# An antibody Fv against a heptose bisphosphate phosphatase

The surface covered by this antibody Fv lay mostly near the N-terminus of its target, D,D-heptose 1,7-bisphosphate phosphatase from an unclassified Oleiphilus. A polar stretch of loop and short helix, rich in acidic side chains, ran beside a patch of aromatic and aliphatic residues. All structures and binding outcomes described here were predicted by computation, and none was measured.

Target sequence: MTTPTRKALLLDRDGVINVNHGYVHRQEDCDFVDGIFDLCKEAQRKSYAIIIVTNQSGIARKYYDEATFQSFTHWIESMFSKQGIRVQHTYHCPHHPKFSQPCTCRKPRPGMITKATRDFKLRLAESILVGDSSSDVSVARTAGVGKAVLFKDPNVHSAHRSRIFPELYLEKSKRFYKTRSLSSVTRLL

Starting Fv: VH: QVQLVQSGAEVKKPGASVKVSCRASGYSYTGNFISWVRQAPGQGLEWMGWIHRKYGFTDYSQKLQGRVTMTTDTSTNTVYMELRTLQSDDTAVYYCARKVYTPIGDGGYREMLVWGQGTTVTVSS VL: DVVMTQSPLSLPVTLGQPASISCRSSQSLVEPSGESYLNWFQQGPGQSPRRLIYKASNRDSGVPDRFSGSGSGTDFTLKISRVEAEDVGVYYCMQSYQFPFTFGGGTKVEIK

Folding the sequences together gives this model.
Amino acid sequence: MTTPTRKALLLDRDGVINVNHGYVHRQEDCDFVDGIFDLCKEAQRKSYAIIIVTNQSGIARKYYDEATFQSFTHWIESMFSKQGIRVQHTYHCPHHPKFSQPCTCRKPRPGMITKATRDFKLRLAESILVGDSSSDVSVARTAGVGKAVLFKDPNVHSAHRSRIFPELYLEKSKRFYKTRSLSSVTRLL
Amino acid sequence: QVQLVQSGAEVKKPGASVKVSCRASGYSYTGNFISWVRQAPGQGLEWMGWIHRKYGFTDYSQKLQGRVTMTTDTSTNTVYMELRTLQSDDTAVYYCARKVYTPIGDGGYREMLVWGQGTTVTVSS
Amino acid sequence: DVVMTQSPLSLPVTLGQPASISCRSSQSLVEPSGESYLNWFQQGPGQSPRRLIYKASNRDSGVPDRFSGSGSGTDFTLKISRVEAEDVGVYYCMQSYQFPFTFGGGTKVEIK
Repeated sequence: MTTPTRKALLLDRDGVINVNHGYVHRQEDCDFVDGIFDLCKEAQRKSYAIIIVTNQSGIARKYYDEATFQSFTHWIESMFSKQGIRVQHTYHCPHHPKFSQPCTCRKPRPGMITKATRDFKLRLAESILVGDSSSDVSVARTAGVGKAVLFKDPNVHSAHRSRIFPELYLEKSKRFYKTRSLSSVTRLL
Repeated sequence: QVQLVQSGAEVKKPGASVKVSCRASGYSYTGNFISWVRQAPGQGLEWMGWIHRKYGFTDYSQKLQGRVTMTTDTSTNTVYMELRTLQSDDTAVYYCARKVYTPIGDGGYREMLVWGQGTTVTVSS
Repeated sequence: DVVMTQSPLSLPVTLGQPASISCRSSQSLVEPSGESYLNWFQQGPGQSPRRLIYKASNRDSGVPDRFSGSGSGTDFTLKISRVEAEDVGVYYCMQSYQFPFTFGGGTKVEIK
């Protein structure tokens, strides 16, 4: 008998799982972000469900279709599986306000997180969301996710290699954490 | 700049195996899949498969599945391709190749494919 | 597997003149964006292959602008606007649309 509520590590894909080369939808363009597998292994060891929540406006822009997205997603999930990590589900929003009909799923709107919560009976107050954009922080707060983390990869953003600030810190407003290291997020688990 | 340096030529008898190395010099955060391509004498190029240099994920061509193994040693930035149960038609030049993203000065990127120098493998009685 | 067919097999050319090489795939290489995952490679005598073109028409870094690629779907062309002595060698097309990636049989470019 499983518990009726479960905490989750909610992950953006582009910029958090894979380096954001712009509309990444093929295996050959997937570069995994340093520390993502180690973070997920530790989260799983501490009983977090691993769930991906991603805006995929490339579908609305017709850069790739649903079948292409699903094939790439299954490949990513397989690579996680080979690292001993079970991705419970990948939620995506295929929409964009300039290229498709309005929706409730595109971050910062909470539709994907709401659906994940229902599907997995998530205790969001004990959950963590990691994203690389303001929409990720916004959706975490409006959906009631306990901790929101804004990650900026120093290997892509050279300004974030500075050691003036702590590697992981709570932003002055106390609304979210900032980090330049995915491995440092393990301290929040 | 990324360069790929391969091990030297090899002569093998049928039934043996060969292990070719490909060492990356220079650092690149991106382009972590190393492809292996071979070329038999008088024939075109054949894609063999690829390996993720950091995590060791592989995909092999169906033709070679079961005979090829690719491995990685991150401490030396070297990947290896091993081909077993060699036959005379495995005589070829074996290449490794890697994609690199090159900035074009306006915030965009252009691709570049970097190749090793090739390793001649001769299989003869 | 996707079969790639090149023509001609041999192409004698005069220095300074244009050259054109055709490649046909057994299935469409086009994704919804309209981009085709077709690549062109050049291999000089005794040298490693060098990619010239990716996604049908984009030149790799450092490739001269006398090389251009065109075509979509199943029919593709590599053009050299003015052949130079260094352009001799064998040219291959390759699809990178789906596994396994497959090459054409090659076109040997020679100076007359």

Numbering is sequential along each chain. Binder residues are marked VH or VL, and each step was compared with the parent sequence, the best design up to that point.

## Step 1: VH F33→R

With VH F33→R in CDR-H1, computed binding went up, and the variant became the parent sequence. The phenylalanine had rested against target W75. The arginine instead hydrogen-bonded to the backbone of target Q27 and lay along E28. VH Y101 and VL F101 gained contact with target D29 and E28, respectively, although VH N32 lost its hydrogen bonds to target D31. A long, positive hydrogen-bond donor probably suited this acidic stretch better than a ring.

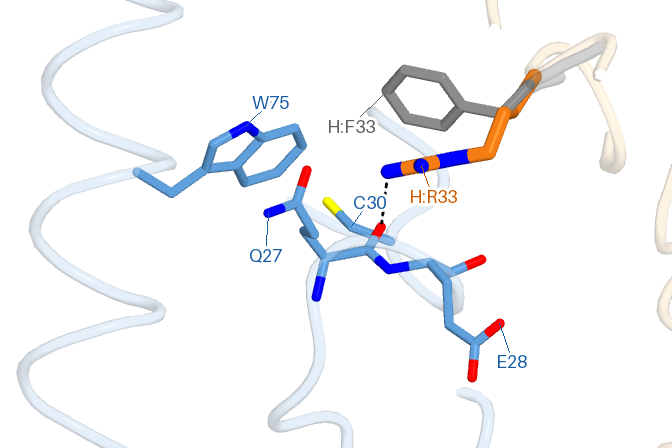
VH F33→R beside target Q27, E28 and W75, with the old side chain in gray, the new one in orange and target residues in blue. Each close-up shows one of several predicted models, with close polar atoms joined by dashes; the text counts only contacts that most of the models share.

## Step 2: VH G31→R

VH G31→R, also in CDR-H1, sent computed binding down and was dropped. The glycine had hydrogen-bonded to target D31 through its backbone, and the arginine formed a salt bridge with the same residue. Nearby, however, VH Y29 lost its hydrogen bonds to target D34 and D153. The charge pair apparently did not repay the disturbance to the loop.

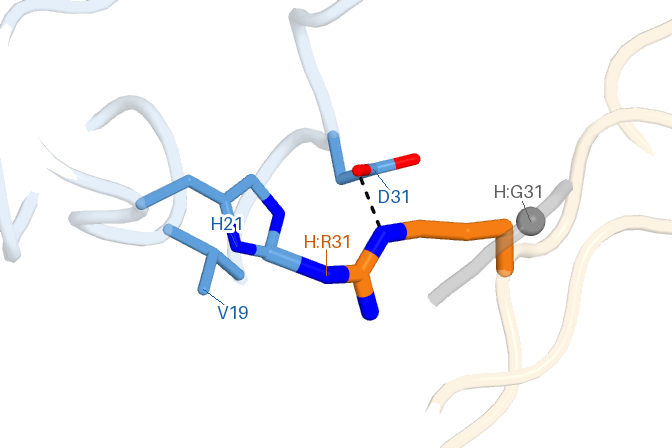
VH G31→R with target V19, H21 and D31.

## Step 3: VH W50→T

Computed binding fell after VH W50→T in CDR-H2, so the tryptophan stayed. In the parent sequence its indole lay against target W75, whereas threonine made no lasting contact. The small side chain was presumably too short to cover that aromatic surface.

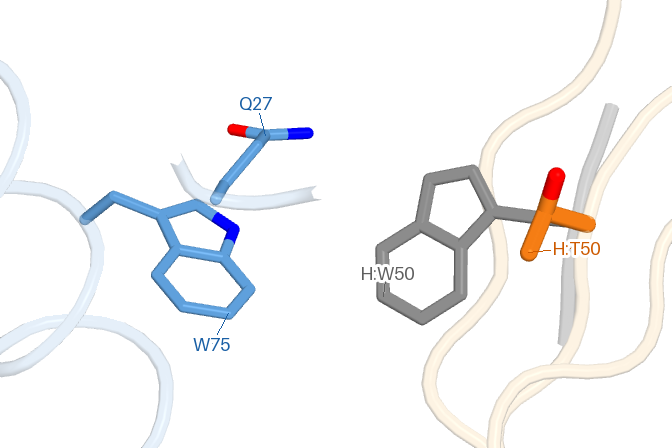
VH W50→T with target Q27 and W75.

## Step 4: VH T58→W and VL E31→H

Pairing VH T58→W in CDR-H2 with VL E31→H in CDR-L1 lowered computed binding sharply, and neither swap was kept. The threonine had only grazed target K82, and the tryptophan found no steady partner. The glutamate had hydrogen-bonded to target H25, while the histidine leaned on R26 instead. Losing the H25 bond was a plausible cost, but the effects of the swaps could not be separated.

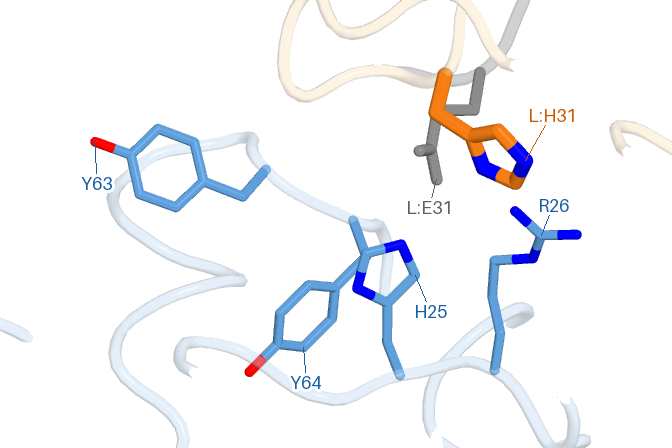
VL E31→H with target H25, R26, Y63 and Y64.

## Step 5: VH Y29→H and VH T30→L

The CDR-H1 swaps VH Y29→H and VH T30→L brought computed binding far down and were discarded. The tyrosine had spanned target V19, D34, D153 and N155, hydrogen-bonding to D153 and the D34 backbone. Histidine retained only N155, to which it hydrogen-bonded. The leucine touched target V19, where threonine had touched D31. A smaller ring and a lost hydroxyl next door may both have weakened the loop's hold on this polar area.

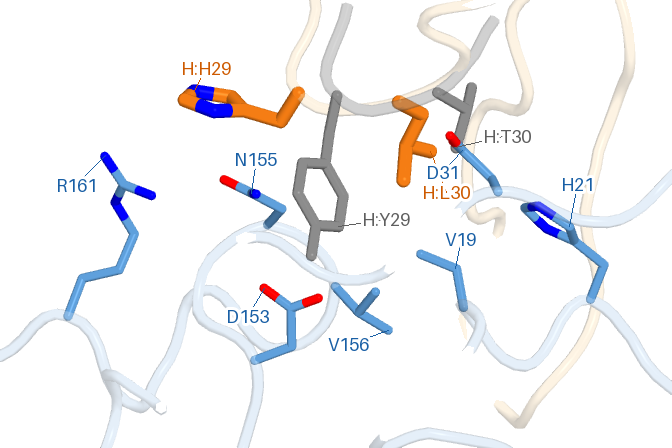
VH Y29→H and VH T30→L with target residues including V19, D31, D153 and N155.

## Step 6: VH G31→L

VH G31→L produced a large drop in computed binding, leaving the parent sequence in place. Leucine pressed against target D31 without the glycine's backbone hydrogen bond, and VH Y29 lost its hold on target V19 and the D34 backbone. As with arginine, a bulky side chain seemed to unsettle the loop, this time with no salt bridge in compensation.

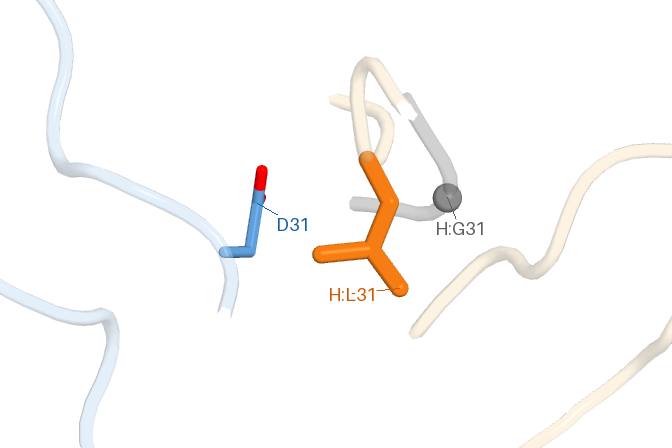
VH G31→L with target D31.

## Step 7: VH H52→F and VH F57→M

VH H52→F and VH F57→M, both in CDR-H2, raised computed binding and were carried forward. The histidine had scarcely reached target F32, but phenylalanine settled against both F32 and W75. Methionine preserved the old ring's contacts with target F32, F37, M79, K82 and Q83. The backbones of VH Y55 and VH T58 also gained hydrogen bonds to target Q83 and K82, respectively. Fuller coverage of the hydrophobic patch was a likely explanation, though neither swap was tested alone.

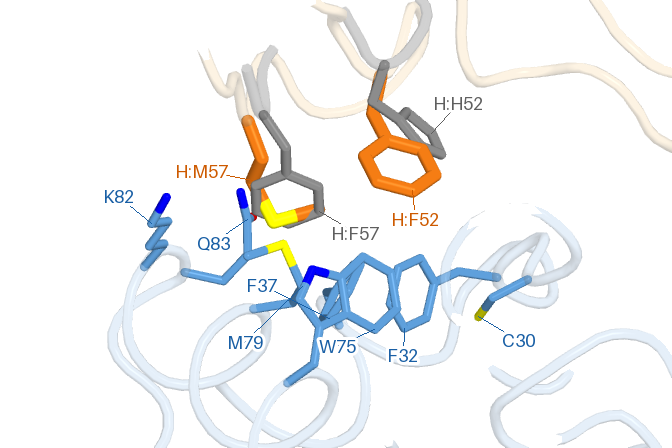
VH H52→F and VH F57→M with target residues including F32, F37, W75 and M79.

## Step 8: VH Y109→H and VL Y37→L

Computed binding declined with VH Y109→H in CDR-H3 and VL Y37→L in CDR-L1, and both tyrosines were retained. The histidine still touched target H21 and the leucine still touched target R26, while VL E31 lost some contact with target H25. Smaller side chains may have covered the same partners less well, but the contacts gave no clear explanation.

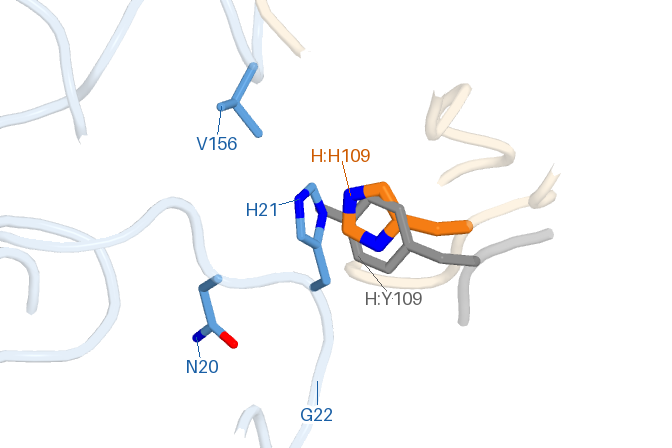
VH Y109→H with target N20, H21, G22 and V156.

## Step 9: VH N32→Y

After VH N32→Y in CDR-H1, computed binding rose, making this the new parent sequence. The asparagine's backbone had hydrogen-bonded to target D31, which the tyrosine only brushed. Its neighbours changed partners: VH Y29 exchanged a hydrogen bond to target D153 for one to D31, and the VH T30 backbone bonded to target D34. The benefit therefore seemed indirect, arising from the way the loop sat.

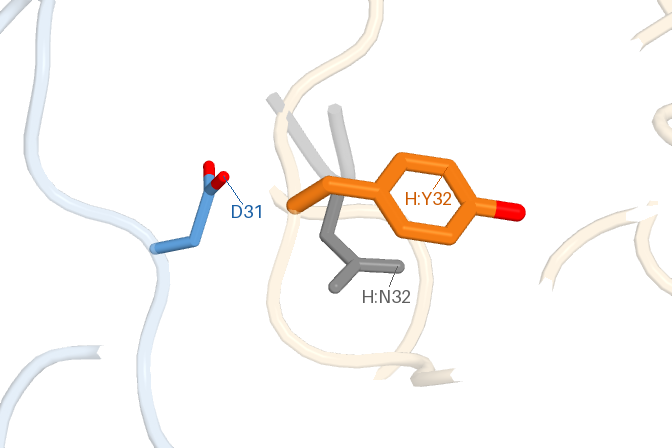
VH N32→Y with target D31.

## Step 10: VH Y29→S

VH Y29→S reduced computed binding and was set aside. Tyrosine had touched target V19, D31 and N155 and hydrogen-bonded to D31, whereas serine held no steady contact. VH T30 also lost its bonds to target D34, despite which VH K54 gained a salt bridge there. A hydroxyl alone appeared insufficient without the ring to supply reach and surface.

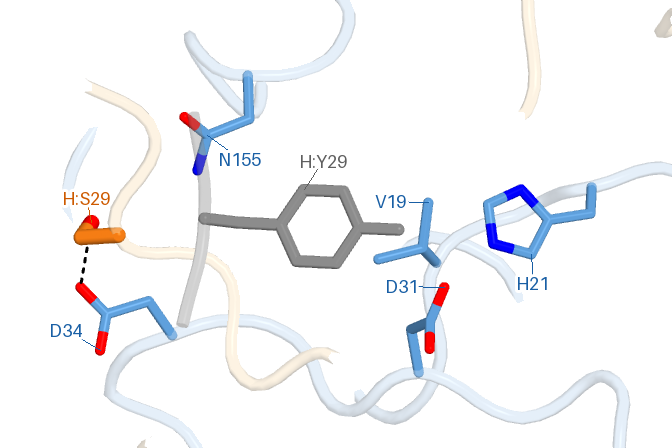
VH Y29→S with target V19, H21, D31, D34 and N155.

## Step 11: VH S28→T and VH F52→Y

Together, VH S28→T in CDR-H1 and VH F52→Y in CDR-H2 drove computed binding steeply down, and the parent sequence stood. The serine had touched target N155 and bonded to it through its backbone, while threonine merely skimmed D34. The new tyrosine kept target F32 and W75 and added a hydrogen bond to the C30 backbone, but VH Y29 lost its bond to target D31. Either a displaced CDR-H1 or a hydroxyl crowding the hydrophobic patch could have been responsible.

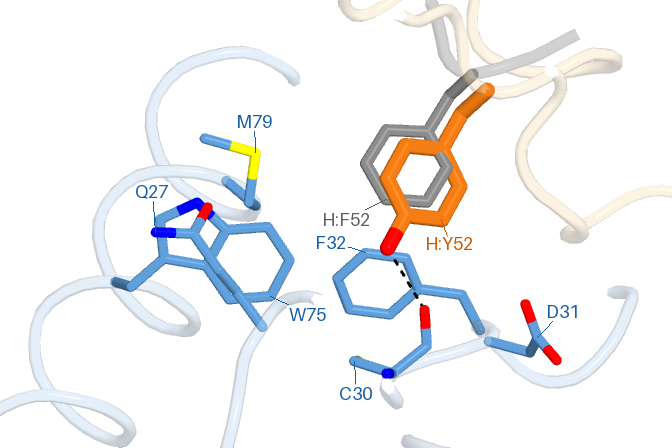
VH F52→Y with target residues including C30, F32 and W75.

## Step 12: VL E31→T and VL Y97→W

Computed binding fell a long way with VL E31→T and the CDR-L3 swap VL Y97→W, so neither was adopted. Threonine lost the glutamate's hydrogen bond to target H25 and made no other stable contact. Tryptophan only glanced against target R26, to which the tyrosine's backbone had been bonded. Each swap removed a polar anchor, and either may have mattered.

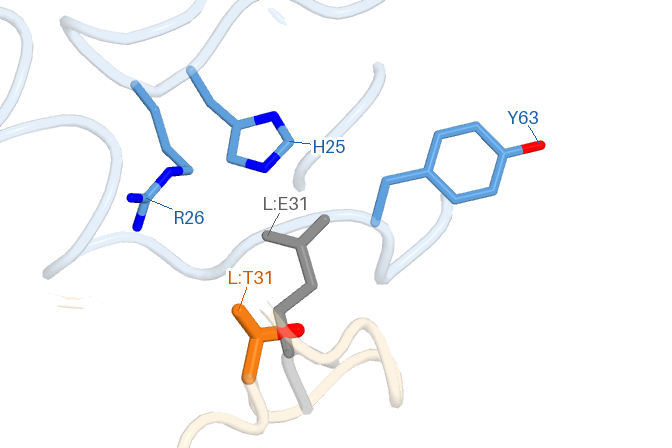
VL E31→T with target H25, R26 and Y63.

## Step 13: VL E31→D

VL E31→D took computed binding far down and was rejected. Aspartate kept the charge but, being one methylene shorter, traded the hydrogen bond to target H25 for a salt bridge with R26. Histidine and threonine had also lost H25, and this isolated swap suggested that reaching it mattered more than negative charge alone.

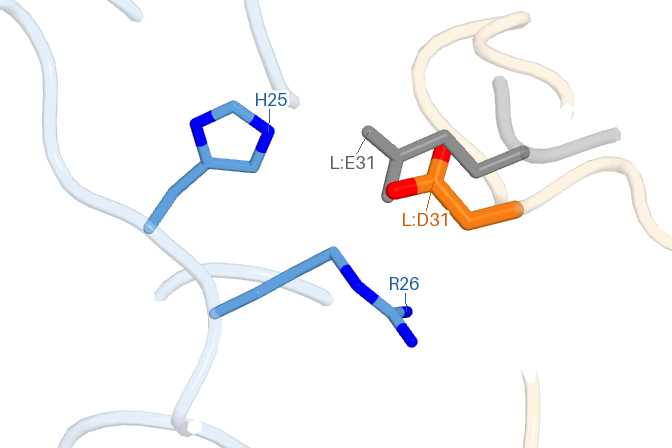
VL E31→D with target H25 and R26, the old binder overlaid on the new pose.

## Step 14: VH T30→R and VL S96→N

A large fall in computed binding followed VH T30→R and the CDR-L3 swap VL S96→N, and both were abandoned. Threonine had bonded to target D34 through backbone and side chain, whereas arginine made only marginal contact with D34 and N155. VH Y29 lost target D31, and VH G31 lost a backbone bond to target F32. The asparagine kept the serine's backbone bond to target R26 and added a hydrogen bond to E28. The contacts pointed toward disruption of CDR-H1, without proving it the cause.

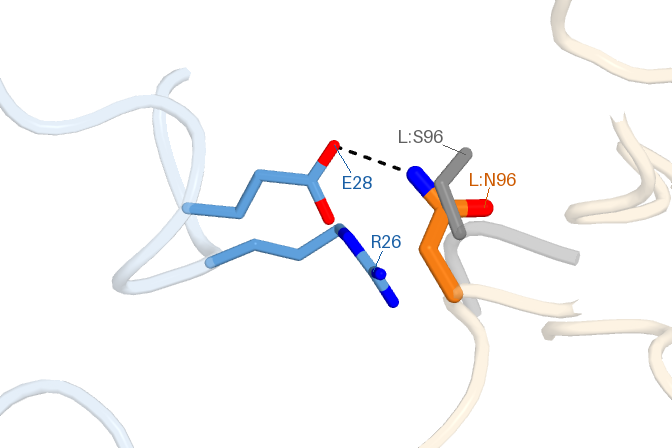
VL S96→N with target R26 and E28.

## Step 15: VL F99→N

With VL F99→N in CDR-L3, computed binding dropped markedly, and the phenylalanine was kept. Its ring had lain against target Q27, while asparagine had no consistent partner. VH Y101 also lost some contact with target D29, though VL K55 gained a salt bridge there. Even a polar target residue seemed better served by a broad ring than by a short amide.

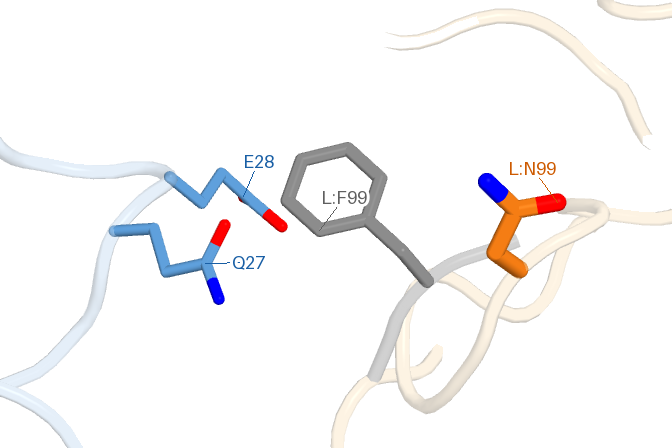
VL F99→N with target Q27 and E28.

## What the target wanted from a binder

The best design came from step 9, and its computed binding was far above that of the start. It carried VH N32→Y, F33→R, H52→F and F57→M, with VL unchanged.

Final Fv: VH: QVQLVQSGAEVKKPGASVKVSCRASGYSYTGYRISWVRQAPGQGLEWMGWIFRKYGMTDYSQKLQGRVTMTTDTSTNTVYMELRTLQSDDTAVYYCARKVYTPIGDGGYREMLVWGQGTTVTVSS VL: DVVMTQSPLSLPVTLGQPASISCRSSQSLVEPSGESYLNWFQQGPGQSPRRLIYKASNRDSGVPDRFSGSGSGTDFTLKISRVEAEDVGVYYCMQSYQFPFTFGGGTKVEIK

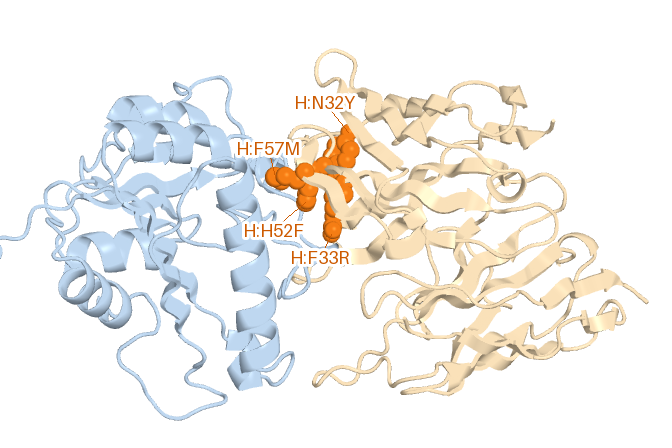
The whole final complex, with the target in pale blue, the binder in pale orange and side chains differing from the start as orange spheres.

At the acidic stretch around target E28 and D29, the predictions favored long, positive donors and aromatic cover. VH R33 bonded to the Q27 and E28 backbone, and VL F99 covered Q27. The untested VH K99 and VH Y101 supplied salt bridges and a hydrogen bond. On the patch around target F32, F37, W75 and M79, they favored large hydrophobic side chains: VH W50, with VH F52 and VH M57 as a pair.

Along target D31, D34 and N155, the modelled preference was for a CDR-H1 with tyrosine at VH 29 and 32 and glycine at VH 31, with VH T30 bonding to D34. Target H25 was best met by the full length of VL E31.

The predictions argued against adding bulk at VH 31, shrinking the contacting rings at VH 29, VH 50 and VL 99, and accepting a new salt bridge at the expense of established hydrogen bonds.